The starting design is a 94-residue minibinder that lays two helices against an endonuclease VII domain-containing protein from Mycobacterium avium complex.

Target sequence: MSGALKPCIDCKAKGITTKRKPALKRDGTQVPGGRCVTHERARKSKTRDSAWERRLMAVYGITAEQYWAIYEYQGGKCYICQRATGVRKKLSVDHDHETGFVRGLLCGPCNRDVLGHLRDSVVALWRAITYLIFPPAQRLGIYVVAPCEAQNLTTNEGEAA

Starting design: GKKLRREYLKVYSKGGEMLKEMLANSFFNAAKMNNKAGKLYVKLLKEEGKSKKKVKDIKSRVKKQYKRHKREYKEMQKGIKAYKKENKELLKKV

Predicted starting complex, target first:
Amino acid sequence: MSGALKPCIDCKAKGITTKRKPALKRDGTQVPGGRCVTHERARKSKTRDSAWERRLMAVYGITAEQYWAIYEYQGGKCYICQRATGVRKKLSVDHDHETGFVRGLLCGPCNRDVLGHLRDSVVALWRAITYLIFPPAQRLGIYVVAPCEAQNLTTNEGEAA
Amino acid sequence: GKKLRREYLKVYSKGGEMLKEMLANSFFNAAKMNNKAGKLYVKLLKEEGKSKKKVKDIKSRVKKQYKRHKREYKEMQKGIKAYKKENKELLKKV
Repeated sequence: MSGALKPCIDCKAKGITTKRKPALKRDGTQVPGGRCVTHERARKSKTRDSAWERRLMAVYGITAEQYWAIYEYQGGKCYICQRATGVRKKLSVDHDHETGFVRGLLCGPCNRDVLGHLRDSVVALWRAITYLIFPPAQRLGIYVVAPCEAQNLTTNEGEAA
Repeated sequence: GKKLRREYLKVYSKGGEMLKEMLANSFFNAAKMNNKAGKLYVKLLKEEGKSKKKVKDIKSRVKKQYKRHKREYKEMQKGIKAYKKENKELLKKV
């Protein structure tokens, strides 16, 4: 039995400890390189990705290596929402429209609907943070509980023996 | 009554002013450090022998970035002034 299964080399290098299925050939032995299904699929897609790499350089001015370095730095997720992983649709490369600098990787909604909607304004984000902590209603002494929240809270607290 | 409503508004107003000032000042202090890092990066490009055209281009973009951060900070300061004025006017109505 020379096909003893090795831990995924890419999971190990990245500190990923969750169990993942090993990539196997038809005969049941491990695919050379010793990767899980996830990382072996990523390696095979590299040939498909050469066109993407050329587009990445032409449009955004970064190499694939730079893209993946930013991706790893961000923990494999959109920097803002911390949820979108870019597995199905790669994260967008975001840039500063005034300076031209590439900033990082965002999902479409964060890139378009958060930063784009706010026109890249730090001032708008500053207002949003202060709004959440000091909302105008409370500033005016208006402490009204929305009906849907009053009903839910009353139901949970009103359950006595 | 009216005494407690005034005290409420004073506390709320002071909290809002403190938060707005803290965030604005923290933003600008971070922007200063970002600018310092950008200037250091330009020096690294020179030490690595990058072309003078490349060095000048990056330096210009670093300057443009900091100019925007200064403009944003000034806008925050104007917003803080307006907020303080609004708070004074609200206290007069109570």

All structures and outcomes here are computed predictions, plausible but untested by experiment.

On binder helix 1, Tyr8 and Tyr12 meet the target between Phe134 and Tyr143, while Leu19, Lys20, Leu23 and Phe27 follow the target helix from Val122 to Ile133. Binder helix 2 reaches that same helix through Glu72, Glu75, Met76 and Ile80. Its Arg68 and Arg71 face an acidic target loop around Glu98, and its far end lies beside target Arg139.

## Variant 1: Y12A+V62Q

Binder Tyr12 rests against target Phe134, Gln138 and Arg139 and hydrogen-bonds to the Pro135 backbone, while binder Val62 touches target Phe101. Predicted affinity falls. Gln62 keeps its contact, but Ala12 only grazes the target. Losing the tyrosine ring is the likelier cause, though the replacements are not tested separately.

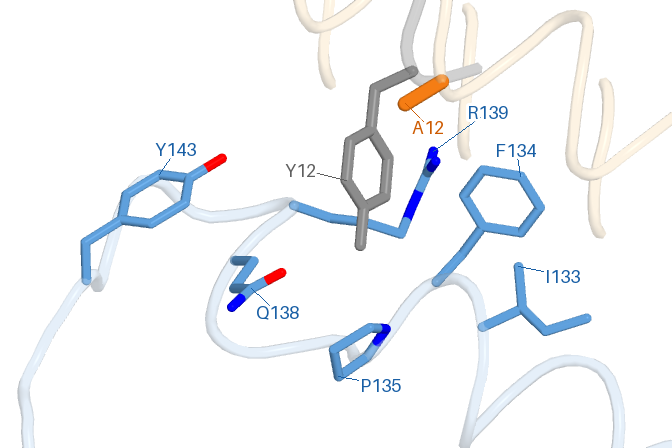
Y12A near target Phe134, Pro135, Gln138 and Arg139, with the old side chain gray, the new one orange and target residues blue. Dashes in these pictures mark polar contacts in a single prediction; the text follows the consensus of the predictions, so the two can differ.

## Variant 2: G16H+L23Y

Binder Gly16 scarcely reaches target Phe134, and binder Leu23 sits against target Trp126 and Ile129. The variant ranks worse than the parent. His16 now meets Phe134, but Tyr23 retains only Ile129, and binder Lys20 loses its hydrogen bond to target Thr130. The larger side chains may disturb how helix 1 sits.

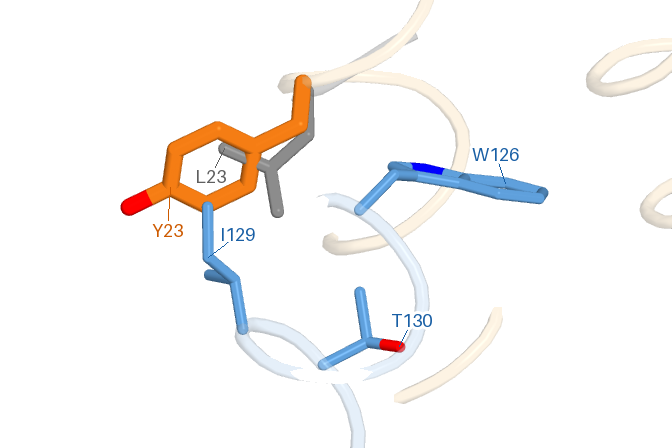
L23Y beside target Trp126, Ile129 and Thr130.

## Variant 3: R68N+E75L

Binder Arg68 forms salt bridges with target Asp96 and Glu98; binder Glu75 pairs with target Arg127 and touches Val123. These replacements are predicted to diminish binding. Asn68 still touches Glu98 and Leu75 still touches Val123, but neutral side chains cannot keep the salt bridges, which probably explains the loss.

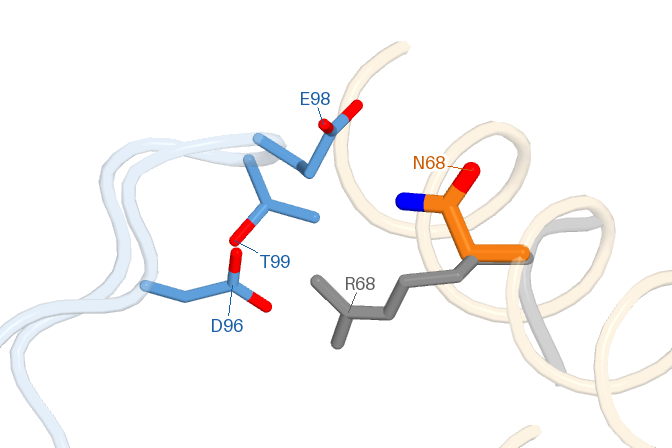
R68N with target Asp96, Glu98 and Thr99.

## Variant 4: L19F+E75D

Binder Leu19 nestles among target Thr130, Ile133 and Phe134, while binder Glu75 reaches target Val123 and Arg127. The variant is expected to be a weaker binder. Its placement on the target is too uncertain for contacts to explain why.

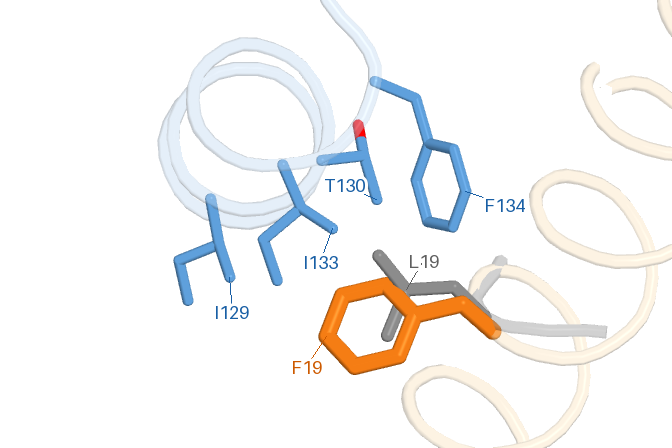
L19F among target Ile129, Thr130, Ile133 and Phe134.

## Variant 5: K20Q+K53E

Binder Lys20 lies against target Trp126 and Thr130 and hydrogen-bonds to both; binder Lys53 has no lasting target contact. Predicted affinity rises sharply, and this variant becomes the parent.

Gln20 keeps the packing and the backbone hydrogen bond to Trp126 but loses the bond to Thr130. Glu53 stays off the interface, and binder Arg68 now lies near the like-charged target Arg103. These contacts do not explain the gain. Reduced positive charge may suit this arginine-rich target, but neither replacement can be credited alone.

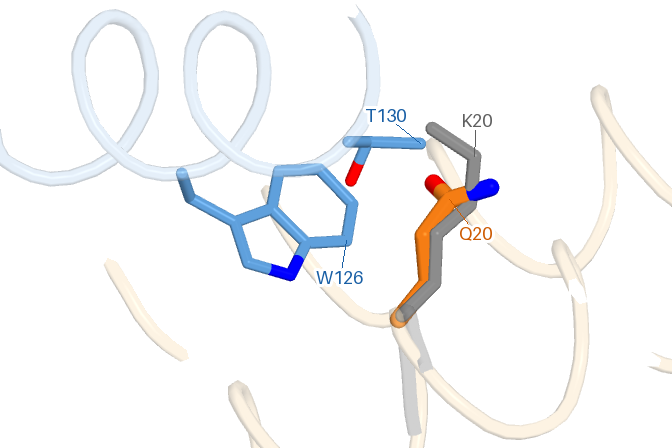
K20Q next to target Trp126 and Thr130.

## Variant 6: E72Y+E86D

Binder Glu72 contacts target Val122 and Val123, and binder Glu86 forms a salt bridge with target Arg139. The pair ranks far worse than the new parent. Tyr72 adds contact with target Ser121 and a hydrogen bond to the Asp120 backbone, but the shorter Asp86 loses its bridge, and binder Leu19 leaves target Thr130. The added contacts apparently cannot offset the loss of the glutamates.

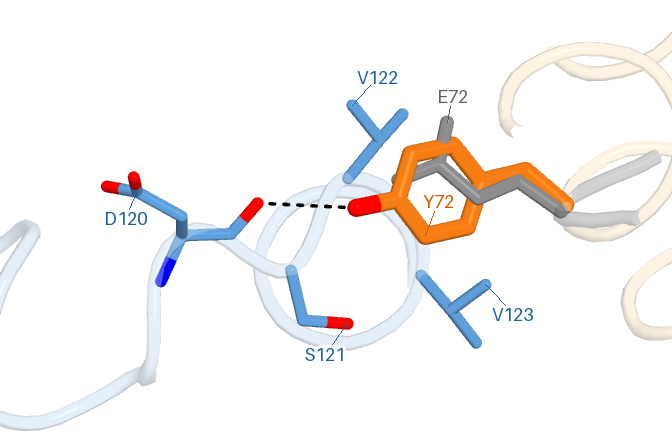
E72Y with target Asp120, Ser121, Val122 and Val123.

## Variant 7: L19F+E72P

In the parent, Leu19 touches target Thr130, Ile133 and Phe134, and binder Glu72 touches target Val122 and Val123. Predicted affinity falls steeply. Phe19 adds target Ile129 and binder Arg68 gains a salt bridge to target Asp120, but binder Pro72 and Met76 both lose Val123. Proline may distort helix 2, although phenylalanine could share the blame.

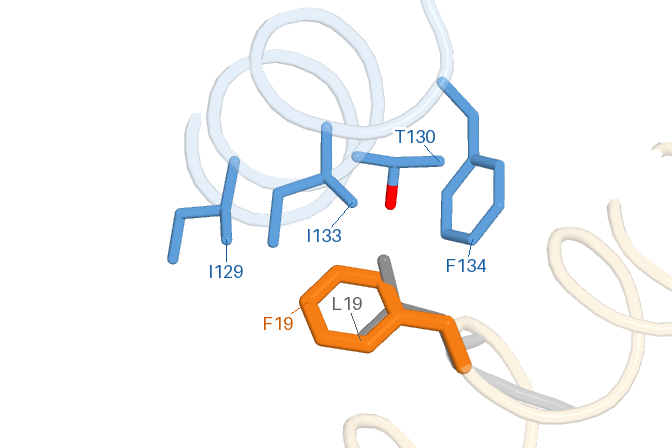
L19F facing target Ile129, Thr130, Ile133 and Phe134.

## Variant 8: S13D+M33L

Neither Ser13 nor Met33 of the binder contacts the target consistently. Together the replacements are predicted to boost binding, and both are carried forward.

Asp13 lies against target Arg139 and forms a salt bridge with it, while Leu33 stays off the interface. Binder Leu9 also meets Arg139, and binder Tyr12 gains a hydrogen bond to the target Phe134 backbone. Meanwhile, binder Tyr83, Glu86 and Asn87 give up their interactions with Arg139. The gain plausibly comes from helix 1 holding this arginine better than helix 2 does.

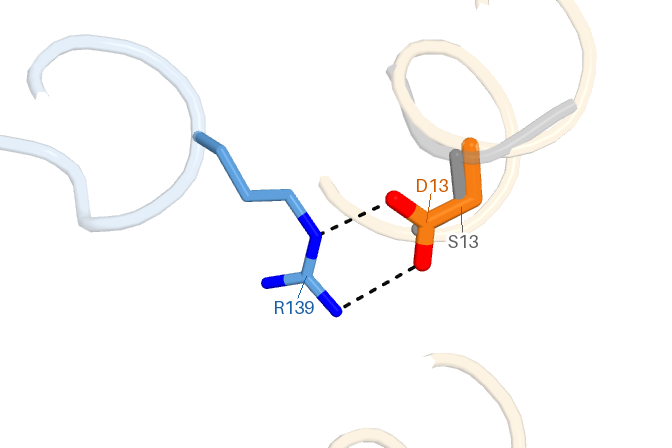
S13D beside target Arg139.

## Variant 9: Y8H+G16A

Binder Tyr8 rests on target Tyr143 and hydrogen-bonds to it and to the Gln138 backbone; binder Gly16 just brushes target Phe134. A weaker binder is expected. His8 keeps the hydrogen bonds but leans on target Arg139 instead of Tyr143, and binder Asp13 loses its packing there. Ala16 meets Phe134. The lost contact between the tyrosine rings may be the main cost.

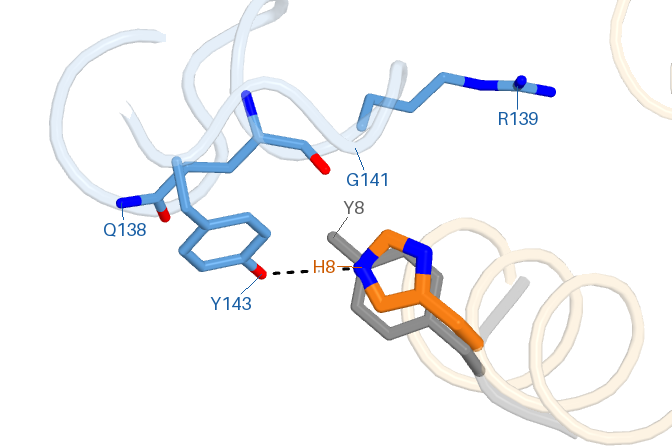
Y8H near target Gln138, Arg139, Gly141 and Tyr143.

## Variant 10: L9K+E72Q

Binder Leu9 touches target Arg139. Binder Glu72 contacts target Val122 and Val123 and, in this parent, hydrogen-bonds to the Val122 backbone. The variant ranks worse. Gln72 loses that bond, while Lys9 bonds to the Arg139 backbone but brings like charges together. Arg139 trades its salt bridge with binder Asp13 for one with Glu86, suggesting repulsion from the lysine, though either replacement could be responsible.

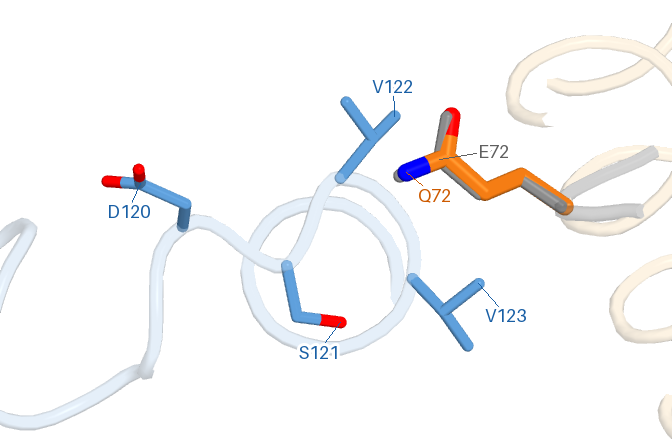
E72Q alongside target Asp120, Ser121, Val122 and Val123.

## Variant 11: G16A+N34Q

Binder Gly16 makes only glancing contact with target Phe134, and binder Asn34 has no regular partner on the target. Predicted affinity is essentially unchanged, so the parent stays. Ala16 settles against Phe134, Gln34 remains off the interface, and binder Asp13 loses its packing against target Arg139. The added methyl group seems tolerated without clear benefit.

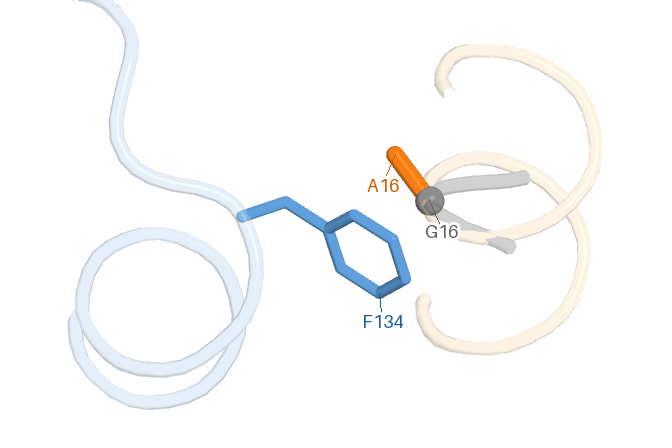
G16A next to target Phe134.

## Variant 12: Y8W+I58V

Binder Tyr8 engages target Tyr143 and the Gln138 backbone, while binder Ile58 rests on target Phe101. The variant ranks about level with the parent and is not kept. Trp8 preserves both packing and hydrogen bonding with Tyr143 and adds target Gly141, but loses the Gln138 bond. Val58 hardly reaches Phe101. Small gains and losses may cancel.

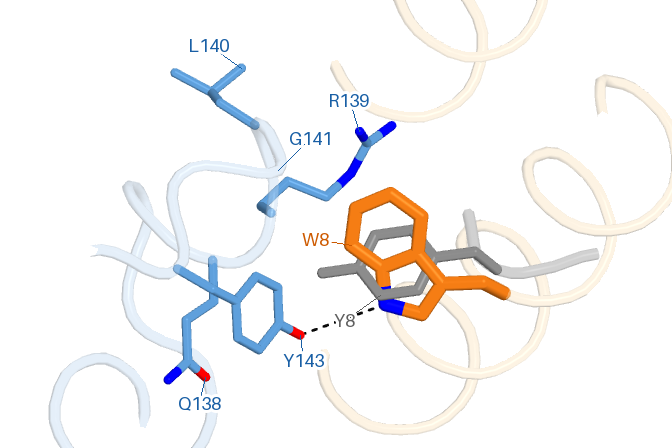
Y8W with target Gln138, Gly141 and Tyr143.

## Variant 13: D13S+N87D

Binder Asp13 forms a salt bridge with target Arg139, which binder Asn87 only skims. Predicted binding holds about steady, and the parent is retained. Ser13 hydrogen-bonds to Arg139, while Asp87 remains marginal. Binder Tyr83 returns to the arginine as Leu9 leaves it, so alternative contacts may compensate for the missing bridge.

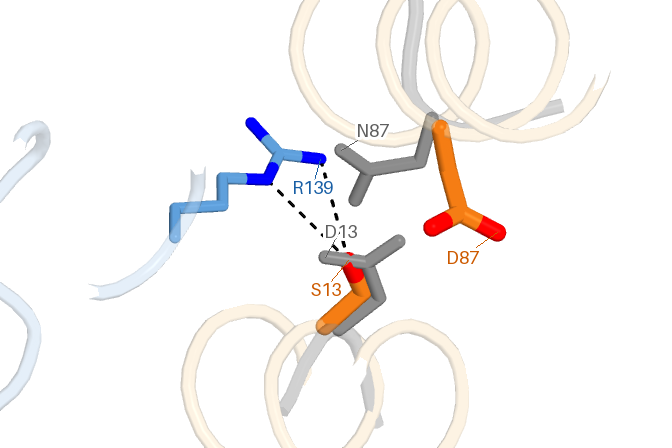
D13S+N87D around target Arg139.

## Variant 14: D13Y+M76R

Binder Asp13 pairs with target Arg139, and binder Met76 covers target Val122, Val123 and Trp126. The variant is expected to be a much weaker binder. No reliable bound arrangement emerges, so its contacts are unknown. A charged arginine on that hydrophobic patch is a plausible cause, as is a bulky tyrosine in place of the salt bridge.

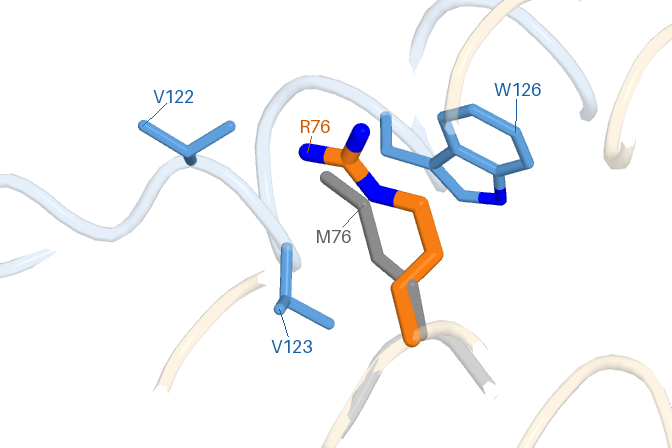
M76R by target Val122, Val123 and Trp126.

## Variant 15: G16A+R71K

Binder Gly16 grazes target Phe134, and binder Arg71 forms a salt bridge with target Glu98. Predicted affinity falls. Ala16 again meets Phe134, but Lys71 keeps no consistent target contact. Since G16A appears neutral alongside N34Q, the lost bridge is the likelier cause: lysine has the charge but lacks arginine's reach and broad hydrogen-bonding group.

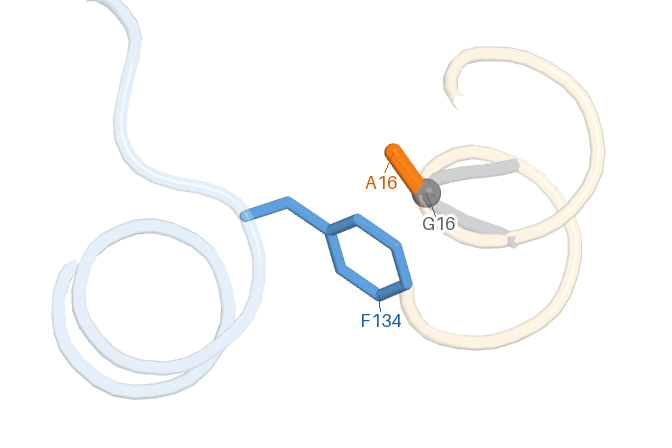
G16A with target Phe134.

## The resulting design and what the target favors

The best design is variant 8, carrying S13D+K20Q+M33L+K53E. It ranks far better than the start, and its interface is predicted with confidence.

Final sequence: GKKLRREYLKVYDKGGEMLQEMLANSFFNAAKLNNKAGKLYVKLLKEEGKSKEKVKDIKSRVKKQYKRHKREYKEMQKGIKAYKKENKELLKKV

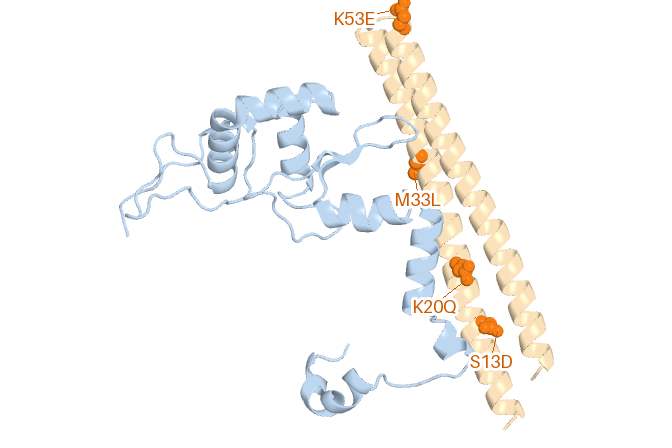
The final complex, with the target pale blue, the binder pale orange and side chains that differ from the start as orange spheres.

The predictions favor a hydrophobic center, with binder Leu19, Leu23, Phe27, Met76 and Ile80 covering the target helix around Trp126. Beside it, they favor large aromatic residues: tyrosine at binder position 12, and tyrosine or tryptophan at 8. Arginines at binder positions 68 and 71 suit the target's Asp96 and Glu98 loop, and glutamate at 72 suits the backbone at target Val122. Target Arg139 is well served by binder Leu9 and a small polar residue at 13, either aspartate or, alongside N87D, serine. The largest predicted gain comes from binder Gln20 and Glu53 together.

Because the replacements come in pairs, individual preferences remain inferences. The predictions argue against positive charge at binder positions 9 and 76, aromatic bulk at 19 and 23, smaller side chains at 8 and 12, replacing Glu72, and giving up the arginine salt bridges to the acidic loop.